# Designing a minibinder against an enterococcal BRCT domain protein

The target is a BRCT domain-containing protein from Enterococcus sp. HY326.

Target sequence: MDLINHYIVFTGTLTNFTRQQAHALVYSLNGKPQNTVTTQTTMLVIGVRSVNLLETDTPSKKIQKADILTASGQHIQYLSESQFLELIFDIFLSKQH

Starting binder sequence: MASEESEERRERILESAKPQKDRIFEGWKKTRKEEGEEDEEELEKEVQKFVASLADKMLKVFQ

Here is the predicted structure of the unmutated complex.
């Protein structure tokens, strides 16, 4: 199992990775990191919400676009950063078998 | 209180990450080309530090 055929977008602030590191991980597992949500996007990884306290109800543009595409029938898997780490870890361990 | 079991798990994670180190390096190099910086020695050091830290990050997730 790896990330082949997966187009992955990151949004919010990642606490365990820089954006560059996250993209490198996706590349290393045959996935395709993206800077924007598109009709090809299969996963959205959501980091910590980095918003102005006065505008706490404003979701990021990427989350809004993913919500619109999901409403249109596109299957996008939403992951927290910790869920993304679990996925990567499971892939690394599966390659040892 | 970390036990020998926790250290053994860390080592297994690190060993499973070793085959990916070259792929991580190539992926990082691809992102760096857009910045016009191609100092591969510094990049390799950054990648090695990142690969070494992966086990700790993954252990935090599973605790």
């Amino acid at each position: 199992m790896d990330l082949i055929n997966h187009y992955i977008v990151f949004t919010g602030t990642l606490t365990n990775f820089t954006r560059q590191q996250a993209h490198a991980l996706v590349y290393s597992l045959n996935g395709k990191p993206q800077n924007t949500v598109t009709t090809q996007t299969t996963m959205l990884v959501i980091g910590v919400r980095s918003v102005n306290l006065l505008e706490t109800d404003t979701p990021s543009k990427k989350i809004q676009k993913a919500d619109i595409l999901t409403a249109s029938g596109q299957h996008i898997q939403y992951l927290s950063e910790s869920q993304f780490l679990e996925l990567i870890f499971d892939i690394f361990l599966s390659k040892q078998h | 209180m970390a036990s020998e079991e926790s250290e053994e798990r860390r080592e297994r994670i690190l060993e499973s990450a070793k085959p990916q180190k070259d792929r991580i390096f190539e992926g990082w190099k691809k992102t760096r080309k857009e910045e016009g910086e191609e100092d591969e020695e510094e990049l390799e050091k950054e990648v090695q530090k990142f690969v070494a830290s992966l086990a700790d990050k993954m252990l935090k997730v599973f605790q």

All structures and binding outcomes here come from prediction, and none has been measured.

## Helix 1 and the start of helix 2

Problem 1. Does Ser16→Gln weaken binding?

Solution. No, predicted binding looks unaffected. Ser16, in the binder's helix 1, rests against target Phe92 and Gln96. The glutamine design has no reliably modelled pose, so what the longer polar side chain does there is unknown. The starting binder remains the incumbent, the best design so far.

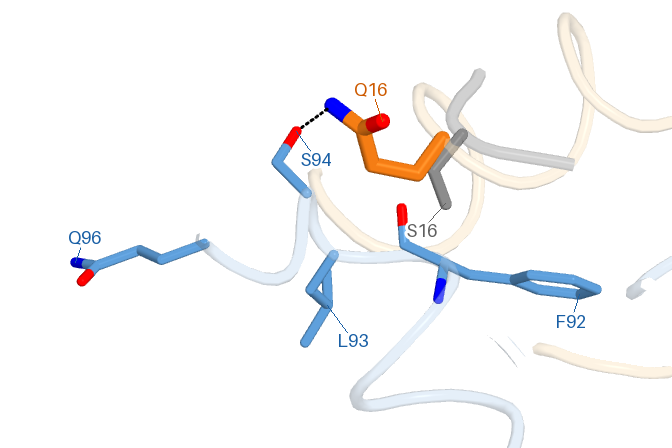
Ser16→Gln, with the old side chain in gray, the new one in orange, and target Phe92, Leu93 and Gln96 in blue. Here and below, any dashes link polar atoms that lie close in one sampled model; the text counts only contacts that most of the models share.

Problem 2. Is the binder improved by Ser16→Ala with Phe50→Gln?

Solution. It appears not; predicted binding worsens, and both are dropped. In helix 2, Phe50 lies against target Phe17, Gln21 and Leu25. A polar amide may suit this largely hydrophobic patch less well than a ring, but the new pose is uncertain and alanine may share the blame.

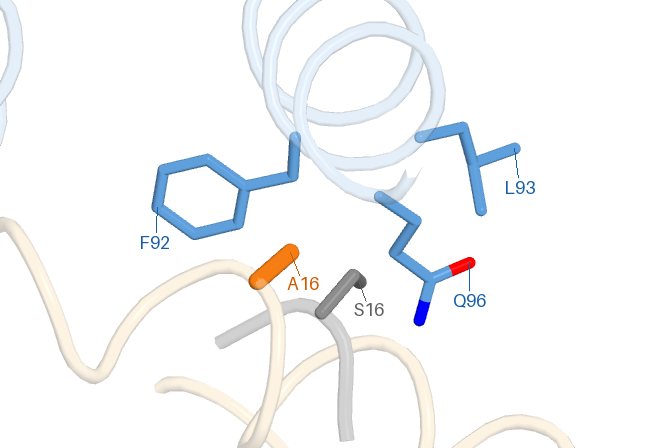
Ser16→Ala beside target Phe92, Leu93 and Gln96.

Problem 3. Is the Thr31→Val design worse at binding than the incumbent?

Solution. No, it is predicted to be better. Thr31 in helix 1 hydrogen-bonds to target Gln20. Valine replaces the hydroxyl with a methyl and nestles against target Gln20, His23 and Tyr27, which suggests that nonpolar contact beside these rings is worth more than the bond. This design becomes the incumbent.

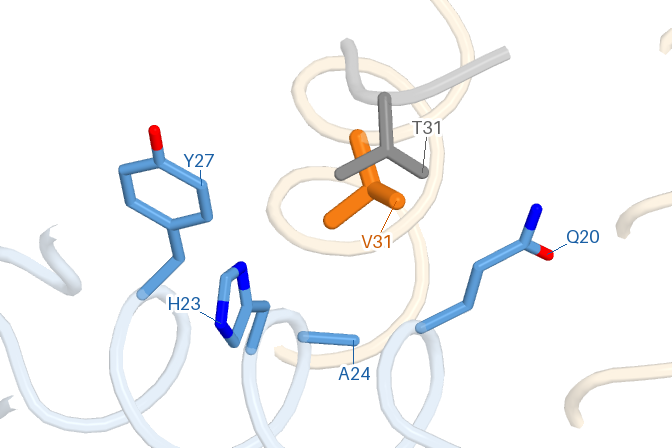
Thr31→Val among target Gln20, His23, Ala24 and Tyr27.

## Side chains along both helices

Problem 4. Do Phe50→Tyr and Lys57→Pro weaken binding?

Solution. Yes, predicted binding falls sharply, and no dependable pose emerges. Binder Lys57 touches target Asn16 and hydrogen-bonds to its backbone. Proline cannot donate that bond and may distort helix 2, while tyrosine adds a hydroxyl near target Phe17 and Leu25. Either could be costly, and neither is kept.

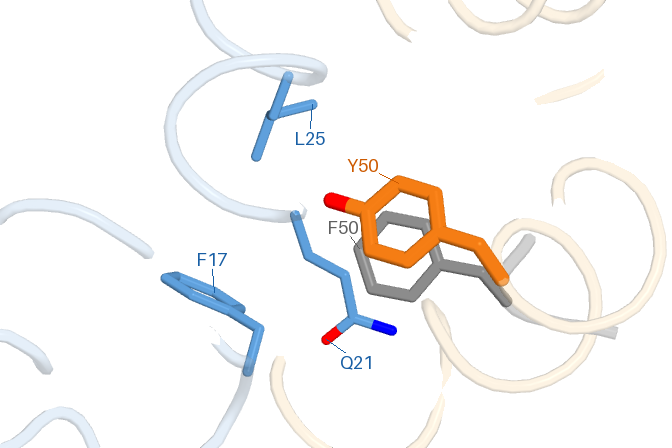
Phe50→Tyr with target Phe17, Gln21 and Leu25.

Problem 5. Is the binder improved by Trp28→His, Val61→Ala and Phe62→Leu?

Solution. It appears not; the prediction is about the same. In helix 1, His28 keeps tryptophan's contact with target Ala24 but loses Gln21. At the end of helix 2, Ala61 retains target Leu85 and adds Ser82, while Leu62 meets target Glu86 and Phe89 as phenylalanine does. These smaller side chains seem tolerated together, but the incumbent stands.

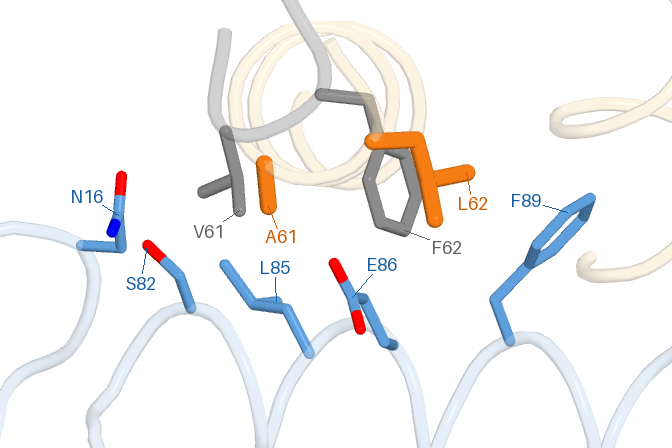
Val61→Ala and Phe62→Leu facing target Ser82, Leu85, Glu86 and Phe89.

Problem 6. Is the Val31→Leu design worse at binding than the incumbent?

Solution. No, it is computed to be equivalent. Leucine still touches target Gln20 and His23 but gives up Tyr27. Other contacts shift too: binder Leu54, for example, gains target Leu25 as binder Ile24 loses it. Nonpolar character may matter more than exact shape at position 31. Valine stays.

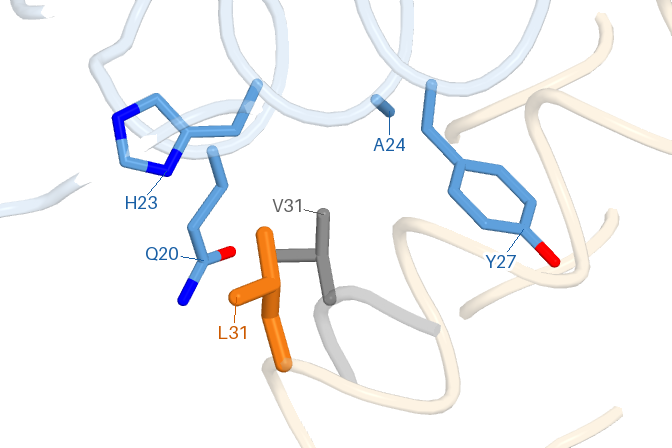
Val31→Leu near target Gln20, His23, Ala24 and Tyr27.

Problem 7. Do Ala17→Ile and Lys57→Asn weaken binding?

Solution. No, modelled binding holds steady. Ile17 in helix 1 touches target Phe92 just as alanine does, and Asn57 preserves the hydrogen bond to the backbone of target Asn16, so lysine's charge seems dispensable. Elsewhere binder Glu34 and Leu54 gain contacts while Arg23 and Ile24 lose some. Neither substitution is carried forward.

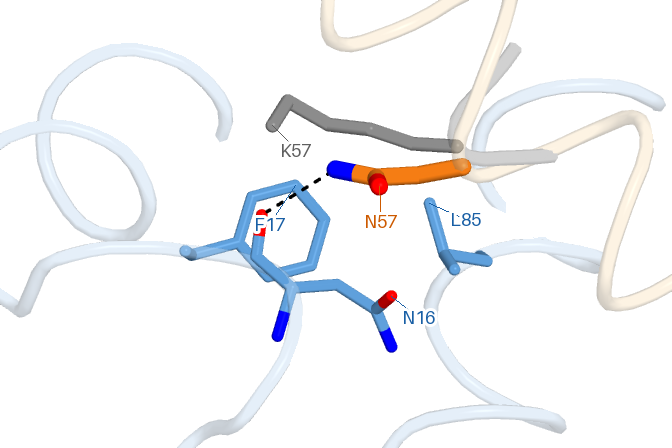
Lys57→Asn beside target Asn16, Phe17 and Leu85.

Problem 8. Is the binder improved by Leu54→Thr with Val61→Ala?

Solution. It appears not; predicted binding is much worse, the pose is uncertain, and both are discarded. In the incumbent's helix 2, Leu54 meets target Phe92 and Val61 meets target Leu85. Since design 5 tolerates Ala61, albeit in different company, suspicion falls on threonine, which is shorter, more polar and less suited to a helix than leucine.

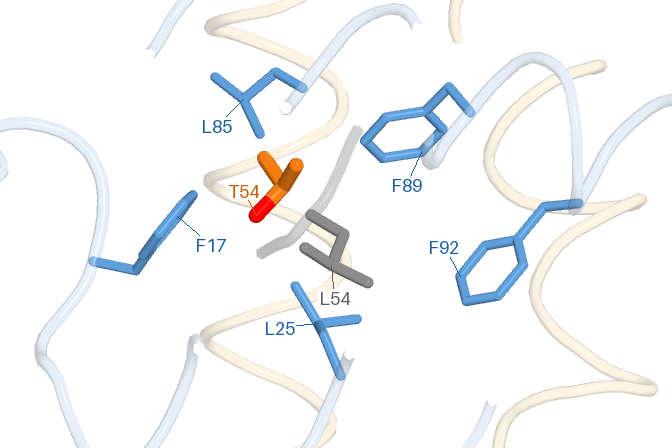
Leu54→Thr with target Phe17, Leu25, Leu85, Phe89 and Phe92.

Problem 9. Is the design with Glu15→Val, Arg32→Asn and Val61→Phe worse at binding than the incumbent?

Solution. Yes, it is predicted to be worse and is set aside. In helix 1, Glu15 only grazes target Gln96, whereas Arg32 hydrogen-bonds to target Gln20. Asparagine may be too short for that bond, and Phe61 may crowd the surface around target Leu85. Without a trustworthy pose, the cause stays open.

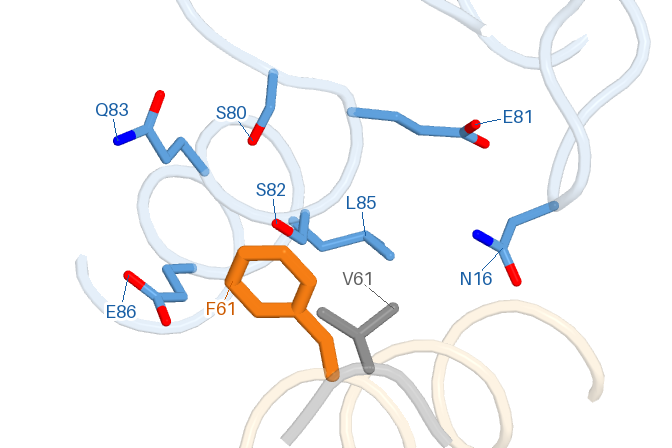
Val61→Phe, laid onto the earlier design's pose, near target Ser82, Leu85 and Glu86.

## Charged positions and aromatic contacts

Problem 10. Do Arg23→Asp and Trp28→Phe weaken binding?

Solution. No, they are predicted to strengthen it, and both join the incumbent. Arg23 in helix 1 hydrogen-bonds to target Asn30 and the backbone of Ser28, but sits near the target's positively charged Lys95. Aspartate loses those bonds, still touches Ser28 and removes the like-charge pairing. Binder Phe28 keeps tryptophan's contacts with target Gln21 and Ala24. Relief of repulsion is a plausible reason, though neither substitution is tested alone.

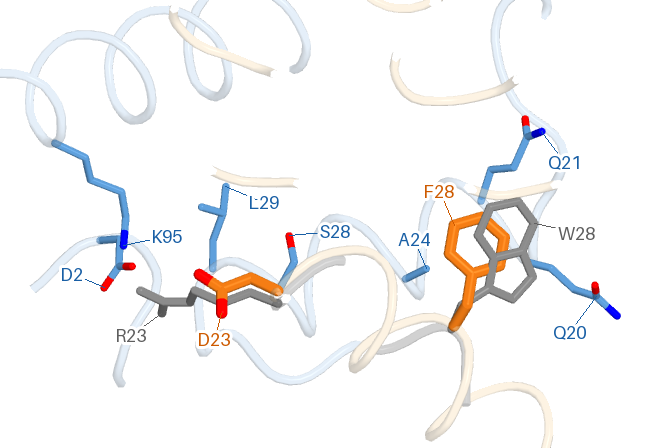
Arg23→Asp and Trp28→Phe with target Gln21, Ala24, Ser28 and Lys95.

Problem 11. Is the binder improved by Glu35→Asp, Leu54→Phe and Phe62→Asp?

Solution. It appears not; computed binding worsens. Binder Phe54 reaches beyond target Phe92 to Phe17, Leu85 and Ile88, but binder Met58 loses its hold on Ile88 and Phe92. Asp35 forfeits glutamate's hydrogen bond to target Gln20, and binder Glu34 loses its bond to target Tyr27. Asp62 leaves target Glu86 and Phe89, understandably for an acid facing another acid and a hydrophobic ring. The losses seem to outweigh the gains, and the incumbent stays.

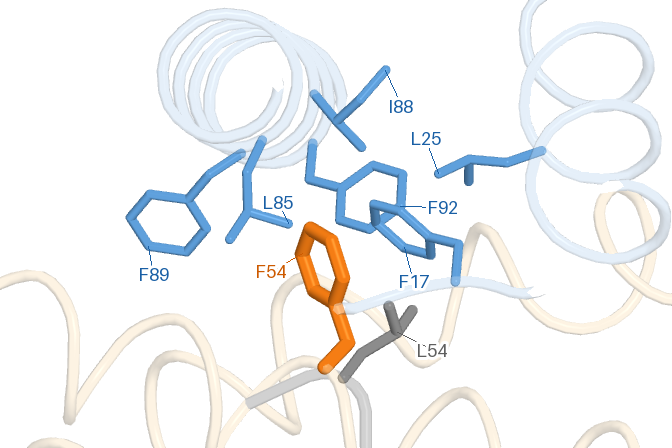
Leu54→Phe among target Phe17, Leu85, Ile88 and Phe92.

Problem 12. Is the design with Gln20→Glu and Lys30→Ile worse at binding than the incumbent?

Solution. Yes, it is predicted to be far worse, so neither is adopted. In helix 1, the binder's own Gln20 leans on target Phe92, and Lys30 on target Tyr27. Branched isoleucine may follow the tyrosine ring less well than flexible lysine, or the added negative charge may cost something. No convincing pose is available to settle it.

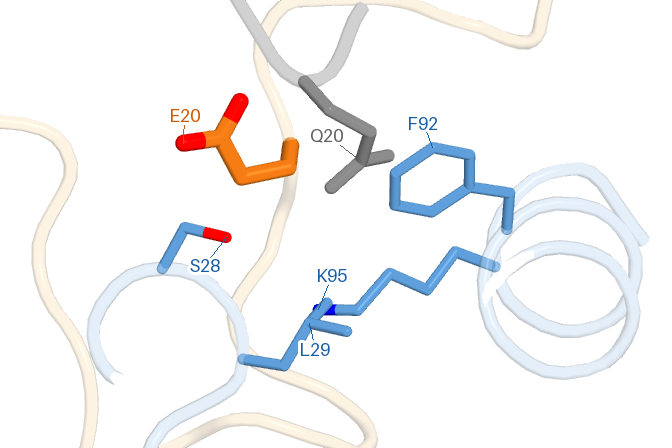
Binder Gln20→Glu, laid onto the earlier design's pose, near target Ser28, Leu29, Phe92 and Lys95.

## Along the target's C-terminal helix

Problem 13. Do Lys30→His and Phe62→Val weaken binding?

Solution. No, expected binding is essentially unchanged. Binder His30 keeps the contact with target Tyr27, and Val62 retains target Phe89 while releasing Glu86. Binder Lys57 also picks up target Leu85. As in design 5, a smaller hydrophobic residue seems adequate at position 62. The incumbent carries on unaltered.

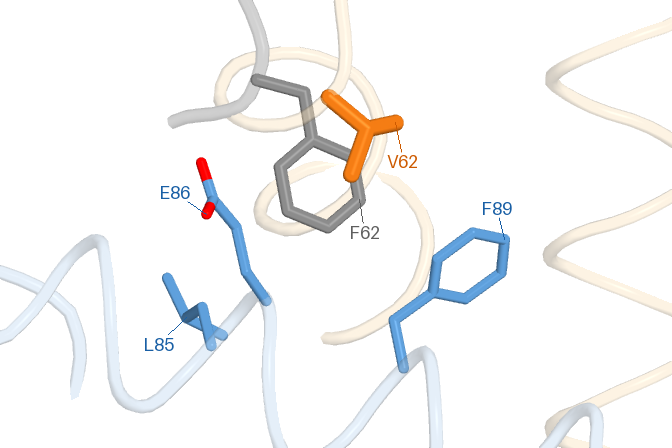
Phe62→Val beside target Leu85, Glu86 and Phe89.

Problem 14. Is the binder improved by Val61→His?

Solution. It appears not; predicted binding stays level. Histidine trades target Ser82 and Leu85 for Phe89, and binder Phe62 gains target Leu93. Meanwhile binder Ile13 loses target Phe89, Met58 loses target Ile88, and Lys57 loses its bond to target Asn16. These shifts may roughly cancel, and valine is retained.

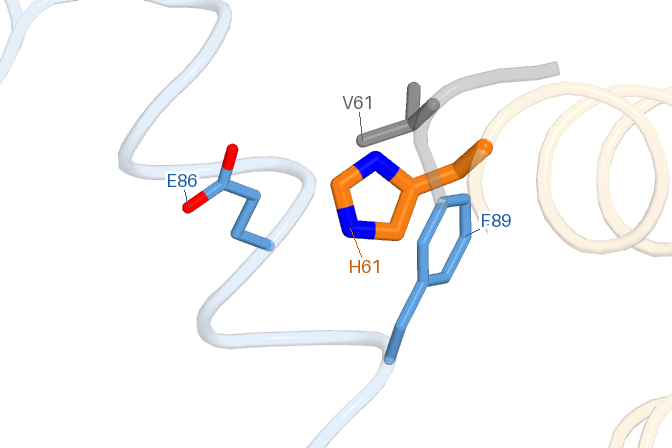
Val61→His, with the old binder laid onto the new pose, near target Glu86 and Phe89.

Problem 15. Is the Ser16→Ile design worse at binding than the incumbent?

Solution. No, it is predicted to be far better and becomes the incumbent. Where serine touches only target Phe92, isoleucine spans Phe89, Phe92, Leu93 and Gln96. Binder Val61 also gains target Glu86. Since glutamine brings no benefit in design 1, the likely advantage is nonpolar bulk covering this hydrophobic patch, rather than size alone.

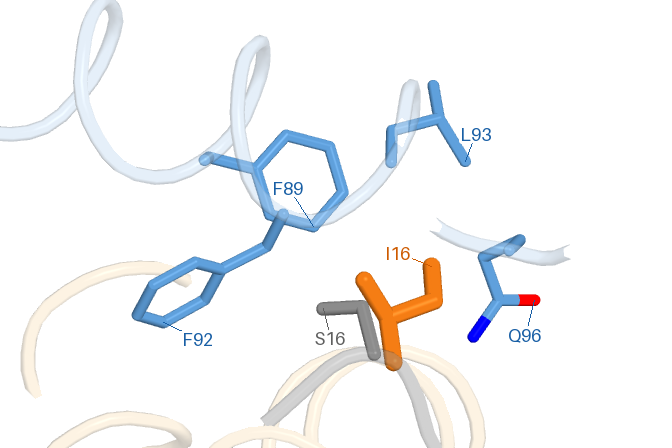
Ser16→Ile with target Phe89, Phe92, Leu93 and Gln96.

Problem 16. Do Arg9→Leu, Gln20→Glu and Glu37→Ile weaken binding?

Solution. No, they strengthen predicted binding, and all are kept. Binder Glu20 stays against target Phe92 and forms a salt bridge with Lys95, while binder Lys57 gains target Leu85. Position 9 in helix 1 and position 37 in the loop make no lasting target contact before or after. The salt bridge is an attractive explanation, but it is not isolated, and Glu20 also appears in the much poorer design 12. Its value may depend on the surrounding sequence, or Ile30 may account for that loss.

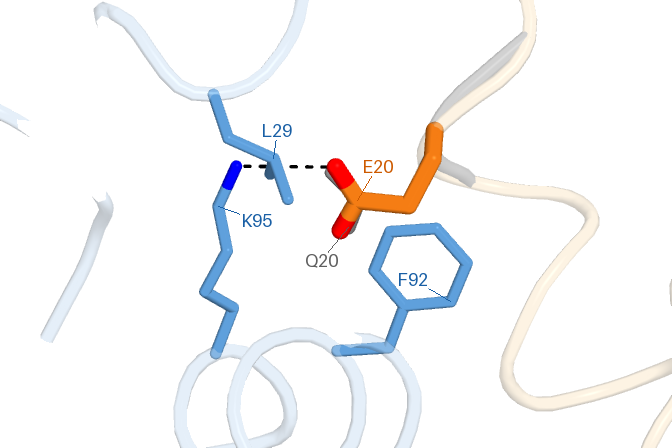
Binder Gln20→Glu beside target Leu29, Phe92 and Lys95.

## The whole interface

Design 16 is the best overall, with a confidently modelled interface and far better predicted binding than the start. It carries Arg9→Leu, Ser16→Ile, Gln20→Glu, Arg23→Asp, Trp28→Phe, Thr31→Val and Glu37→Ile.

Final binder sequence: MASEESEELRERILEIAKPEKDDIFEGFKKVRKEEGIEDEEELEKEVQKFVASLADKMLKVFQ

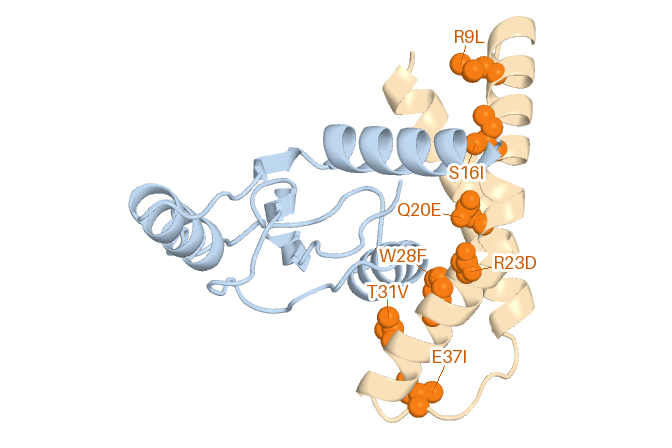
The final complex, with the target in pale blue, the binder in pale orange and side chains that differ from the start as orange spheres.

The predictions chiefly favor hydrophobic cover for target Phe89, Phe92 and Leu93. Binder Ile16 provides it, with Ile13, Ala17, Met58 and Phe62 sharing the patch, while binder Phe50 and Leu54 extend the cover toward target Phe17 and Leu25. Near target His23 and Tyr27, they favor valine or leucine at binder position 31.

More tentatively, they favor acidic residues at binder positions 20 and 23, near target Lys95, and glutamates at 34 and 35 to hydrogen-bond with target Tyr27 and Gln20. There is latitude in the ring at binder position 28, the hydrogen-bond donor at 57, the side chain at 61 and the size of the hydrophobic residue at 62.

The warnings all come from combined substitutions, so each is provisional. The predictions disfavor designs with polar residues at binder position 50 or 54, an acid at 62, isoleucine at 30, shortened hydrogen-bonding side chains at 32 or 35, or proline within helix 2.